Student: The target is the cysteine metabolism repressor from Bacillota: MRISTKGRYALMVLIDLAEQGQEKPVSLRSVAERQGISEKYLEGIVARLVAADLVDSIRGKYGGYRLSKAPEEYTIIEILLATEESMAIISTLDEGVSTDAVINERTVGFWAGLQNYIHDYLGSVTLQDVIDGTYAKLDTKYDNWDGSI

The starting design is a 73-residue minibinder: SPLSPFMFRNNLPALIGLLEEGDEEGAQDLLADAPDEDLEKFINSPELTDELREMLKEVVKKVKEKRAAEAAQ

Predicted structure:
């Protein structure tokens, strides 16, 4: 699993929209200027975010883009699933791989465990957490481990 | 026109990533509105490997072909 350039800049766009406020639409040109990235490139990213219902497109003279919900309501995993071709850590865990290929790979259970840990982390971090820098603070609801490792 | 600071701040890191990923369409979109002067500065960037520079030359060729086709309409 490698986070693509598209995924990284999609996250950056969402952060920029959040920082401009959620009530007024934001022009894509202004995002491009603030972030120092090609507007044409951002058009493709934003189109994908709109198609995934992560961003609202507002038509008209005072139109633009805005977040579809509050920044604390986005998980990082849902953002990356909208932009990444695959979130599998190894190709055997990709969507559409045969059950026989999966069960015949001796170490697949080990890799699936690592993938689940990564996906749980990304599901526990919100867009607001990234903005605030609080993403290093994982709060696990299932931690009844008594320290026996 | 003079080189825009925006074309070098995040566009070079983005371009390198897109080329490494084989995302030619993304790279073409990134460069779609870059002046020829900026395209040459990207090609000559010391941060590019020889392999990435050759990939970039092909992308730039396609960008220029698309511009020429649009100008002829």
């Amino acid at each position: 699993m490698r986070i693509s350039t598209k995924g990284r800049y999609a996250l950056m766009v969402l952060i920029d929209l959040a920082e401009q406020g959620q009530e007024k639409p934001v022009s894509l040109r202004s995002v491009a200027e603030r972030q120092g990235i090609s507007e044409k490139y951002l058009e493709g990213i934003v189109a994908r975010l709109v198609a995934a219902d992560l961003v609202d497109s507002i038509r008209g003279k005072y139109g633009g883009y805005r977040l579809s919900k509050a920044p604390e309501e986005y998980t990082i995993i849902e953002i990356l699933l909208a932009t990444e071709e695959s979130m599998a850590i190894i190709s055997t865990l990709d969507e559409g791989v045969s059950t026989d290929a999966v069960i015949n790979e001796r170490t697949v259970g080990f890799w699936a465990g690592l993938q689940n840990y990564i996906h749980d982390y990304l599901g526990s971090v919100t867009l607001q957490d990234v903005i605030d820098g609080t993403y290093a603070k994982l709060d696990t609801k299932y931690d009844n481990w008594d320290g026996s490792i | 026109s003079p080189l825009s600071p925006f074309m070098f701040r995040n566009n070079l890191p983005a371009l390198i990533g897109l080329l490494e990923e084989g995302d030619e369409e993304g790279a073409q979109d990134l460069l779609a509105d870059a002046p020829d002067e900026d395209l040459e500065k990207f090609i000559n960037s010391p941060e590019l490997t020889d392999e990435l520079r050759e990939m970039l030359k092909e992308v730039v060729k396609k960008v220029k072909e698309k511009r020429a086709a649009e100008a002829a309409q």

How does it sit?

Tutor: Its first helix runs from F6, against target G36, past A14 on target Y9, to E21 at target S4 and T5. Its second helix sets D29 and L30 against the target's S38 loop and nearby K40 and Y41. Every structure and binding effect here is computed, and none is measured. Each trial alters the incumbent, the best binder so far.

Student: Binder R9 has no steady contact, while L30 rests on target I37, S38 and Y41 and hydrogen-bonds to S38 through its backbone. Should R9N with L30Y be considered a gain-of-binding variant?

Tutor: No, it loses much of its predicted binding, and no reliable pose emerges. Tyrosine may be too bulky there, though R9N could also be responsible.

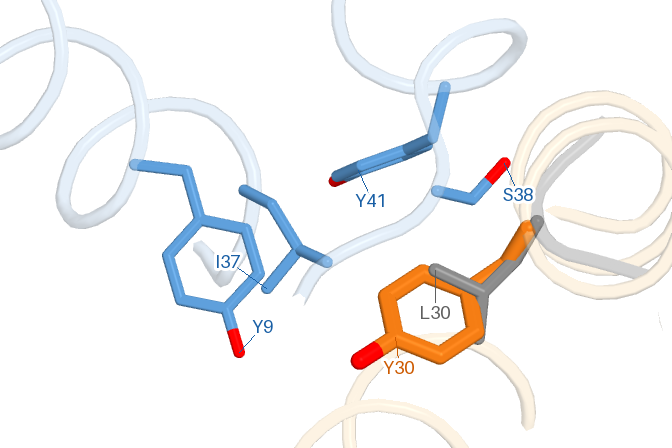
L30Y near target I37, S38 and Y41, with the old side chain gray, the new one orange and target residues blue. Here and below, any dashes link polar atoms that lie close in one sampled model; some don't hold up in repeat predictions, and the text doesn't count them.

Student: Binder N10 touches target G36 and hydrogen-bonds to the backbone of Q35. True or false: N10D makes it a weaker binder.

Tutor: True, it is predicted to be weaker. D10 still touches G36, but the bond disappears. Aspartate lacks asparagine's hydrogen-bond donor, and its charge probably sits poorly near backbone carbonyls.

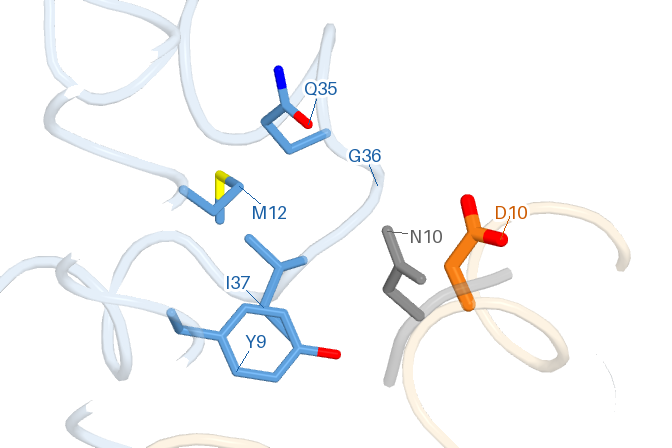
N10D near target Q35, G36 and I37.

Student: Binder N11 lies on target I37 and bonds to the S38 backbone. E21 touches target S4 and bonds to T5's side chain and backbone. What would you expect from N11I with E21D?

Tutor: Expect stronger binding, so this becomes the incumbent. I11 only grazes target G36 and I37, while D21 keeps the T5 bonds and adds a salt bridge to target R2. Binder G17 gains a backbone bond to T5, and N10 loses its Q35 bond. The shorter acid may fit better, but neither substitution is isolated.

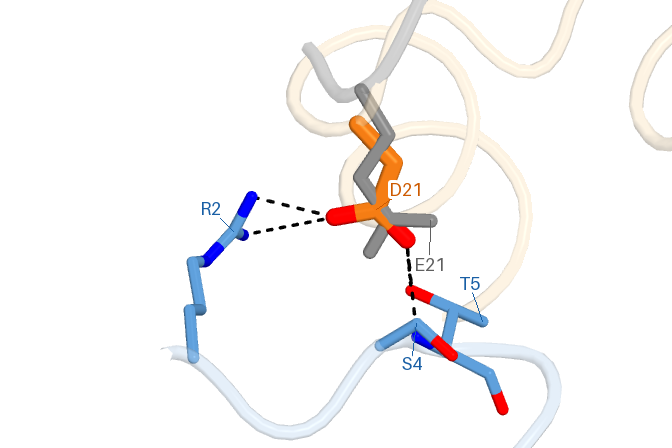
E21D beside target R2, S4 and T5.

Student: Binder F6 now lies against target Q35 and G36, and L18 against T5 and Y41. With F6N and L18M, does the binder become less sticky?

Tutor: Yes, far less sticky in the predictions, with no dependable pose. Losing the aromatic ring or leucine's branched shape could each spoil the packing.

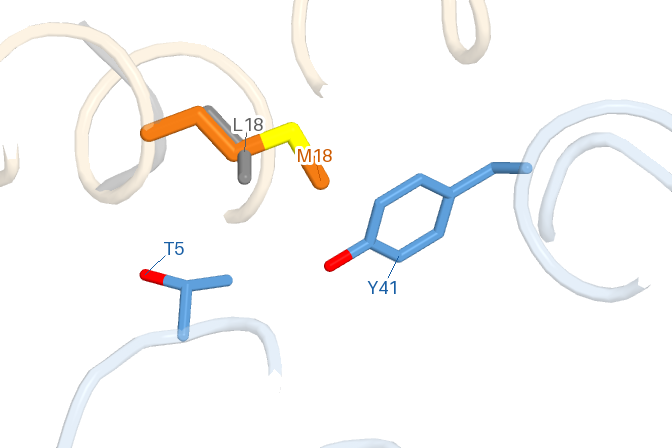
L18M beside target T5 and Y41.

Student: Binder L18 meets target T5 and Y41, and L30 meets I37 and Y41. Could L18F with L30E give a tighter hold?

Tutor: No, the modelled hold is much looser, and the binder finds no convincing placement. The ring may crowd position 18, or glutamate may put charge against a nonpolar patch.

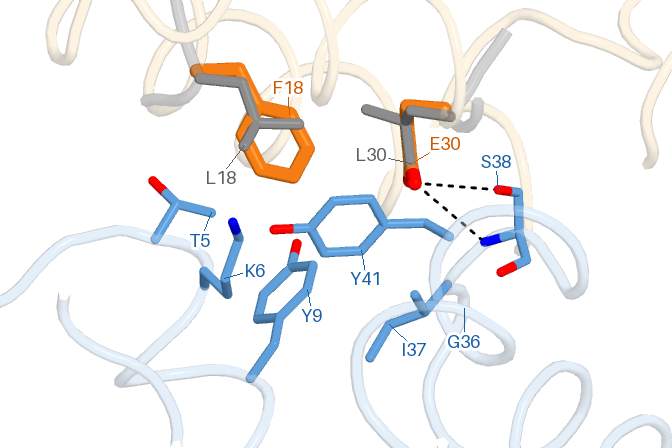
L18F and L30E near target T5, Y9, I37 and Y41.

Student: Binder F6 covers target Q35 and G36, and G26 just brushes Y41. Is F6V with G26I expected to increase affinity?

Tutor: No, a large decrease is expected, again without a trustworthy pose. Valine may cover too little of the loop, or isoleucine may lack room where glycine fits.

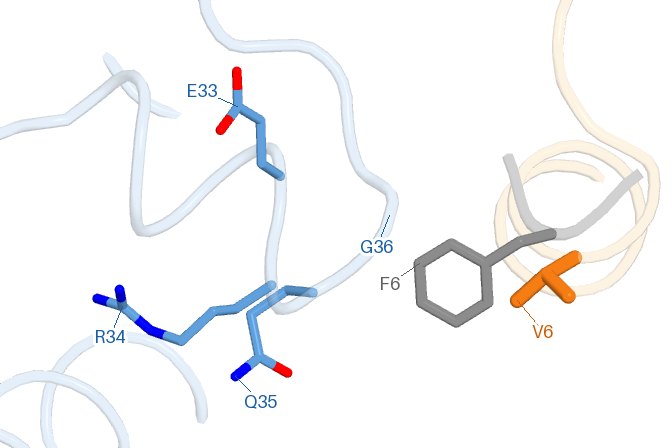
F6V, overlaid on the earlier design's pose, near target R34, Q35 and G36.

Student: Binder I11 grazes target G36 and I37. D29 touches target K40 and Y41, its backbone bonding to S38. Should I11N with D29A count as gaining binding?

Tutor: Yes, it gains predicted binding and becomes the incumbent. The restored N11 lies on I37 and bonds to the backbone of G36 and S38, plausibly because an amide suits an exposed loop backbone. A29 keeps aspartate's contacts, so that charge looks dispensable, though the credit cannot be divided.

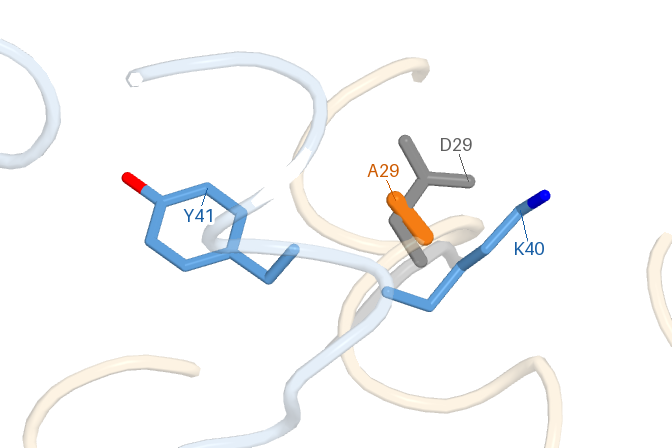
D29A beside target K40 and Y41.

Student: Binder F6 and M7 both touch target G36, and F6 also reaches Q35. True or false: F6W with M7L weakens binding.

Tutor: True, predicted binding is far weaker. Neither new residue keeps steady contact, and binder N11 loses its G36 bond, although N10 gains bonds to the loop. This end of the helix seems to shift, perhaps because tryptophan is too large.

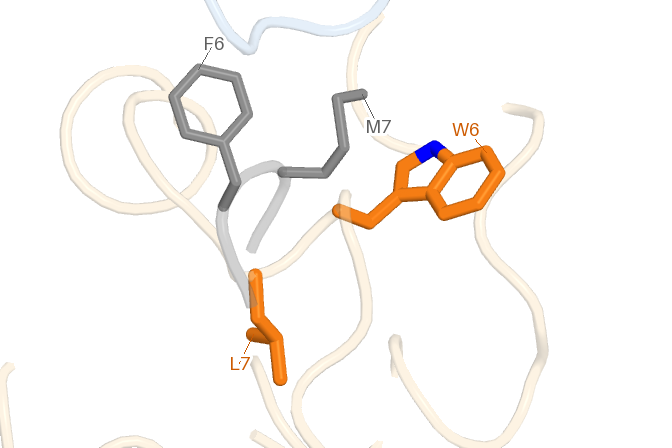
F6W and M7L, with the old binder overlaid on the new pose and no target residue near enough to draw.

Student: Binder M7 touches target G36. L30 touches target S38 and Y41, with a backbone bond to S38. What would you expect from M7H with L30I?

Tutor: Expect roughly unchanged binding, so the incumbent stays. H7 still meets G36, and I30 packs like leucine, though without the backbone bond. A similarly sized aliphatic residue seems acceptable at 30.

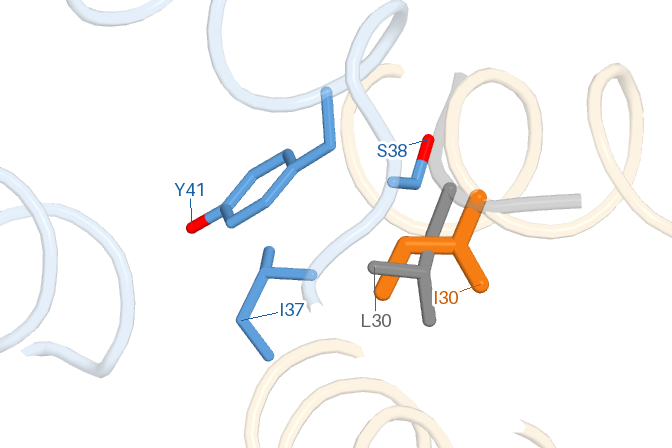
L30I beside target I37, S38 and Y41.

Student: Binder A14 sits on target Y9, and G26 skims Y41. With A14I and G26F, does the binder become less sticky?

Tutor: Yes, it is predicted to be less sticky. I14 reaches target Y9, I37 and Y41, and F26 spreads across K6, Y41, G44, I45 and R48. Binder D23 gains a salt bridge to K6, but A29 loses its S38 bond and N10 leaves G36. The added bulk may lever the binder off the loop, so more contact need not help.

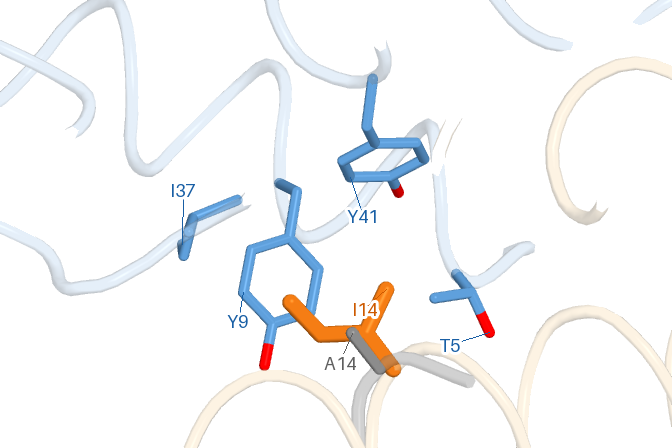
A14I among target T5, Y9, I37 and Y41.

Student: Binder P13, in the first helix, makes no lasting target contact. Could P13I give a tighter hold?

Tutor: Yes, the computed hold is tighter, and this is the new incumbent. I13 only brushes target Y9, and binder A29 loses contact with Y41, so contacts explain little. Replacing proline may steady the helix by restoring a backbone hydrogen-bond donor.

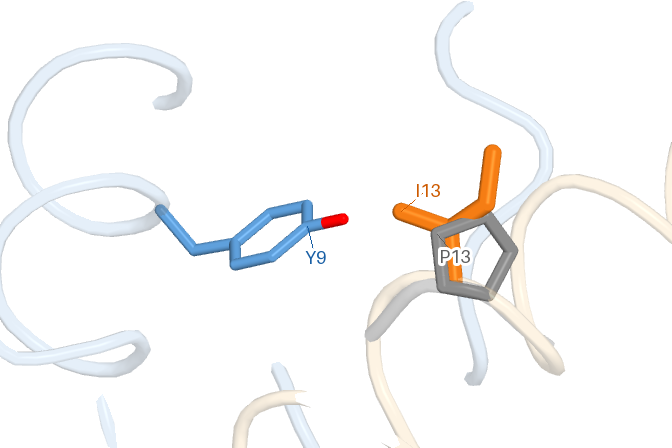
P13I near target Y9.

Student: Binder G17 bonds through its backbone to target T5. A29 does likewise to S38 and touches K40. Is G17S with A29Q expected to increase affinity?

Tutor: No, little change is expected, and the incumbent stands. S17 adds hydrogen bonds to target T5 and R8, Q29 trades K40 for Y41, and binder D21 loses contact with S4. The new bonds may merely replace bonds to water.

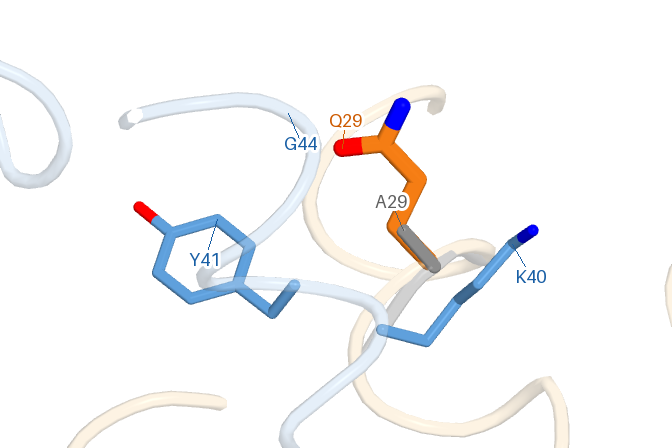
A29Q near target K40, Y41 and G44.

Student: Binder A14 rests on target Y9. Should A14S be considered a gain-of-binding variant?

Tutor: No, the predicted loss is large. S14 still touches Y9 and even hydrogen-bonds to it, but binder F6 and N10 lose their packing on the target loop. Serine is polar and favors helices less than alanine, so it may unsettle a close fit.

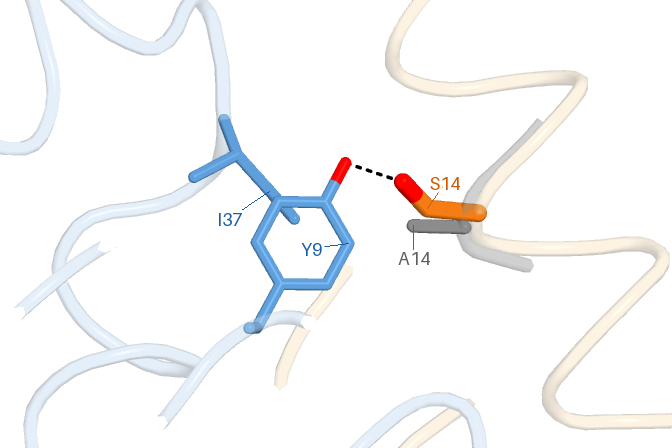
A14S beside target Y9 and I37.

Student: Binder G17 has its backbone bond to target T5, and D21 engages R2, S4 and T5. True or false: G17D with D21E makes a weaker binder.

Tutor: True, it is modelled as weaker. D17 forms a salt bridge with target R8 but gives up the T5 bond. E21 keeps S4 and T5 but loses R2. That fits a preference for the shorter acid at 21, although G17D may contribute.

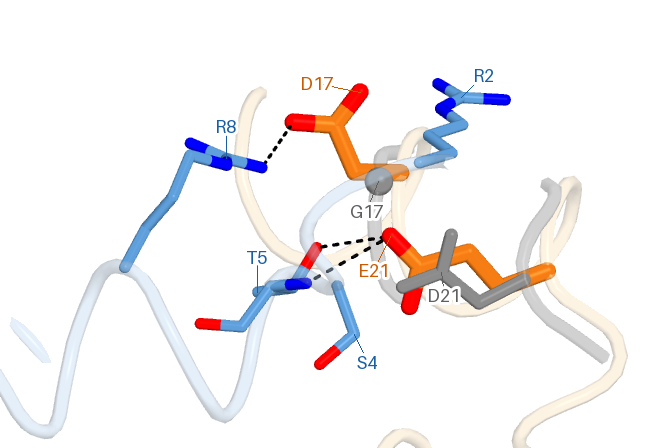
G17D and D21E near target R2, S4, T5 and R8.

Student: Binder A29 touches target K40, with its backbone bonded to S38. What would you expect from A29Q alone?

Tutor: Expect about the same binding, leaving the incumbent in place. Q29 keeps both interactions and also reaches target Y41. The backbone bond probably matters more than the side chain's length.

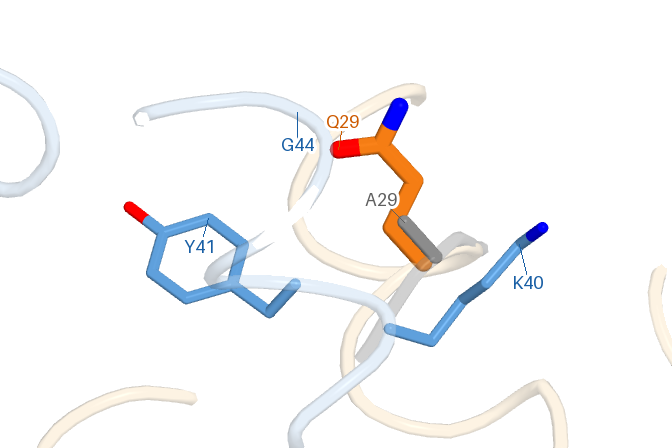
A29Q beside target K40, Y41 and G44.

Student: Binder E20 now only grazes target R2, and A29 meets S38 and K40. With E20F and A29G, does the binder become less sticky?

Tutor: Yes, less sticky by prediction. F20 finds no steady partner, G29 loses the S38 bond and only skims the target, and binder D21 slips off S4. Glycine may loosen the second helix, or removing an acid near R2 may hurt.

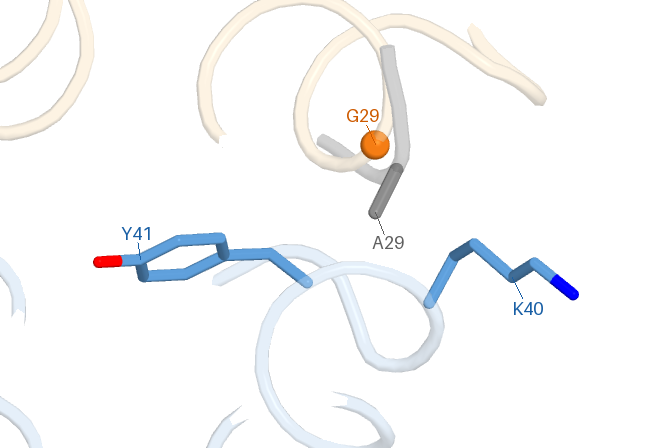
A29G near target K40 and Y41.

Student: Which design is best overall?

Tutor: The incumbent established by P13I, which also carries E21D and D29A, with N11 restored. It has a confidently modelled interface and is predicted to bind far better than the start: SPLSPFMFRNNLIALIGLLEDGDEEGAQALLADAPDEDLEKFINSPELTDELREMLKEVVKKVKEKRAAEAAQ

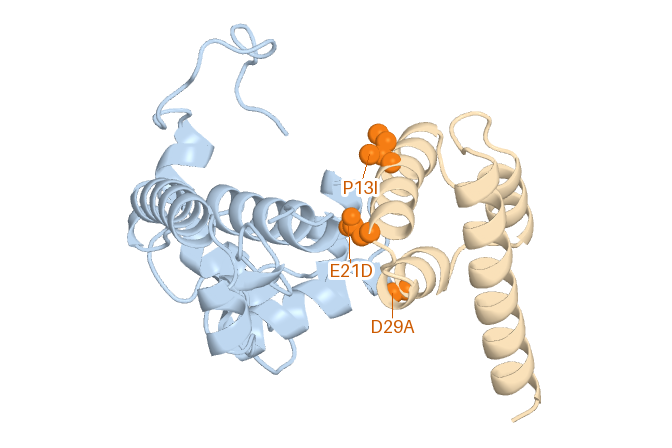
The final complex, with the target pale blue, the binder pale orange and side chains differing from the start as orange spheres.

Student: What does this target want from a binder?

Tutor: The predictions favor aspartate at binder position 21, facing target R2, S4 and T5, and asparagines at 10 and 11 along the target's G36 to S38 loop. They favor alanine at 14 against target Y9, and isoleucine over proline at 13. Position 29 accepts alanine or glutamine, with its backbone bonded to target S38, and 30 accepts leucine or isoleucine against target Y41. Binder F6 on the loop, L18 on target T5 and Y41, and the tiny G26 look worth keeping, though they change only in paired substitutions.

The predictions argue against aspartate at 10 and serine at 14. Less certainly, they disfavor bulk at 14 or 26, tyrosine or glutamate at 30, aspartate at 17 and glycine at 29. Extra contacts seem a poor trade when they disturb the fit along the target's loop.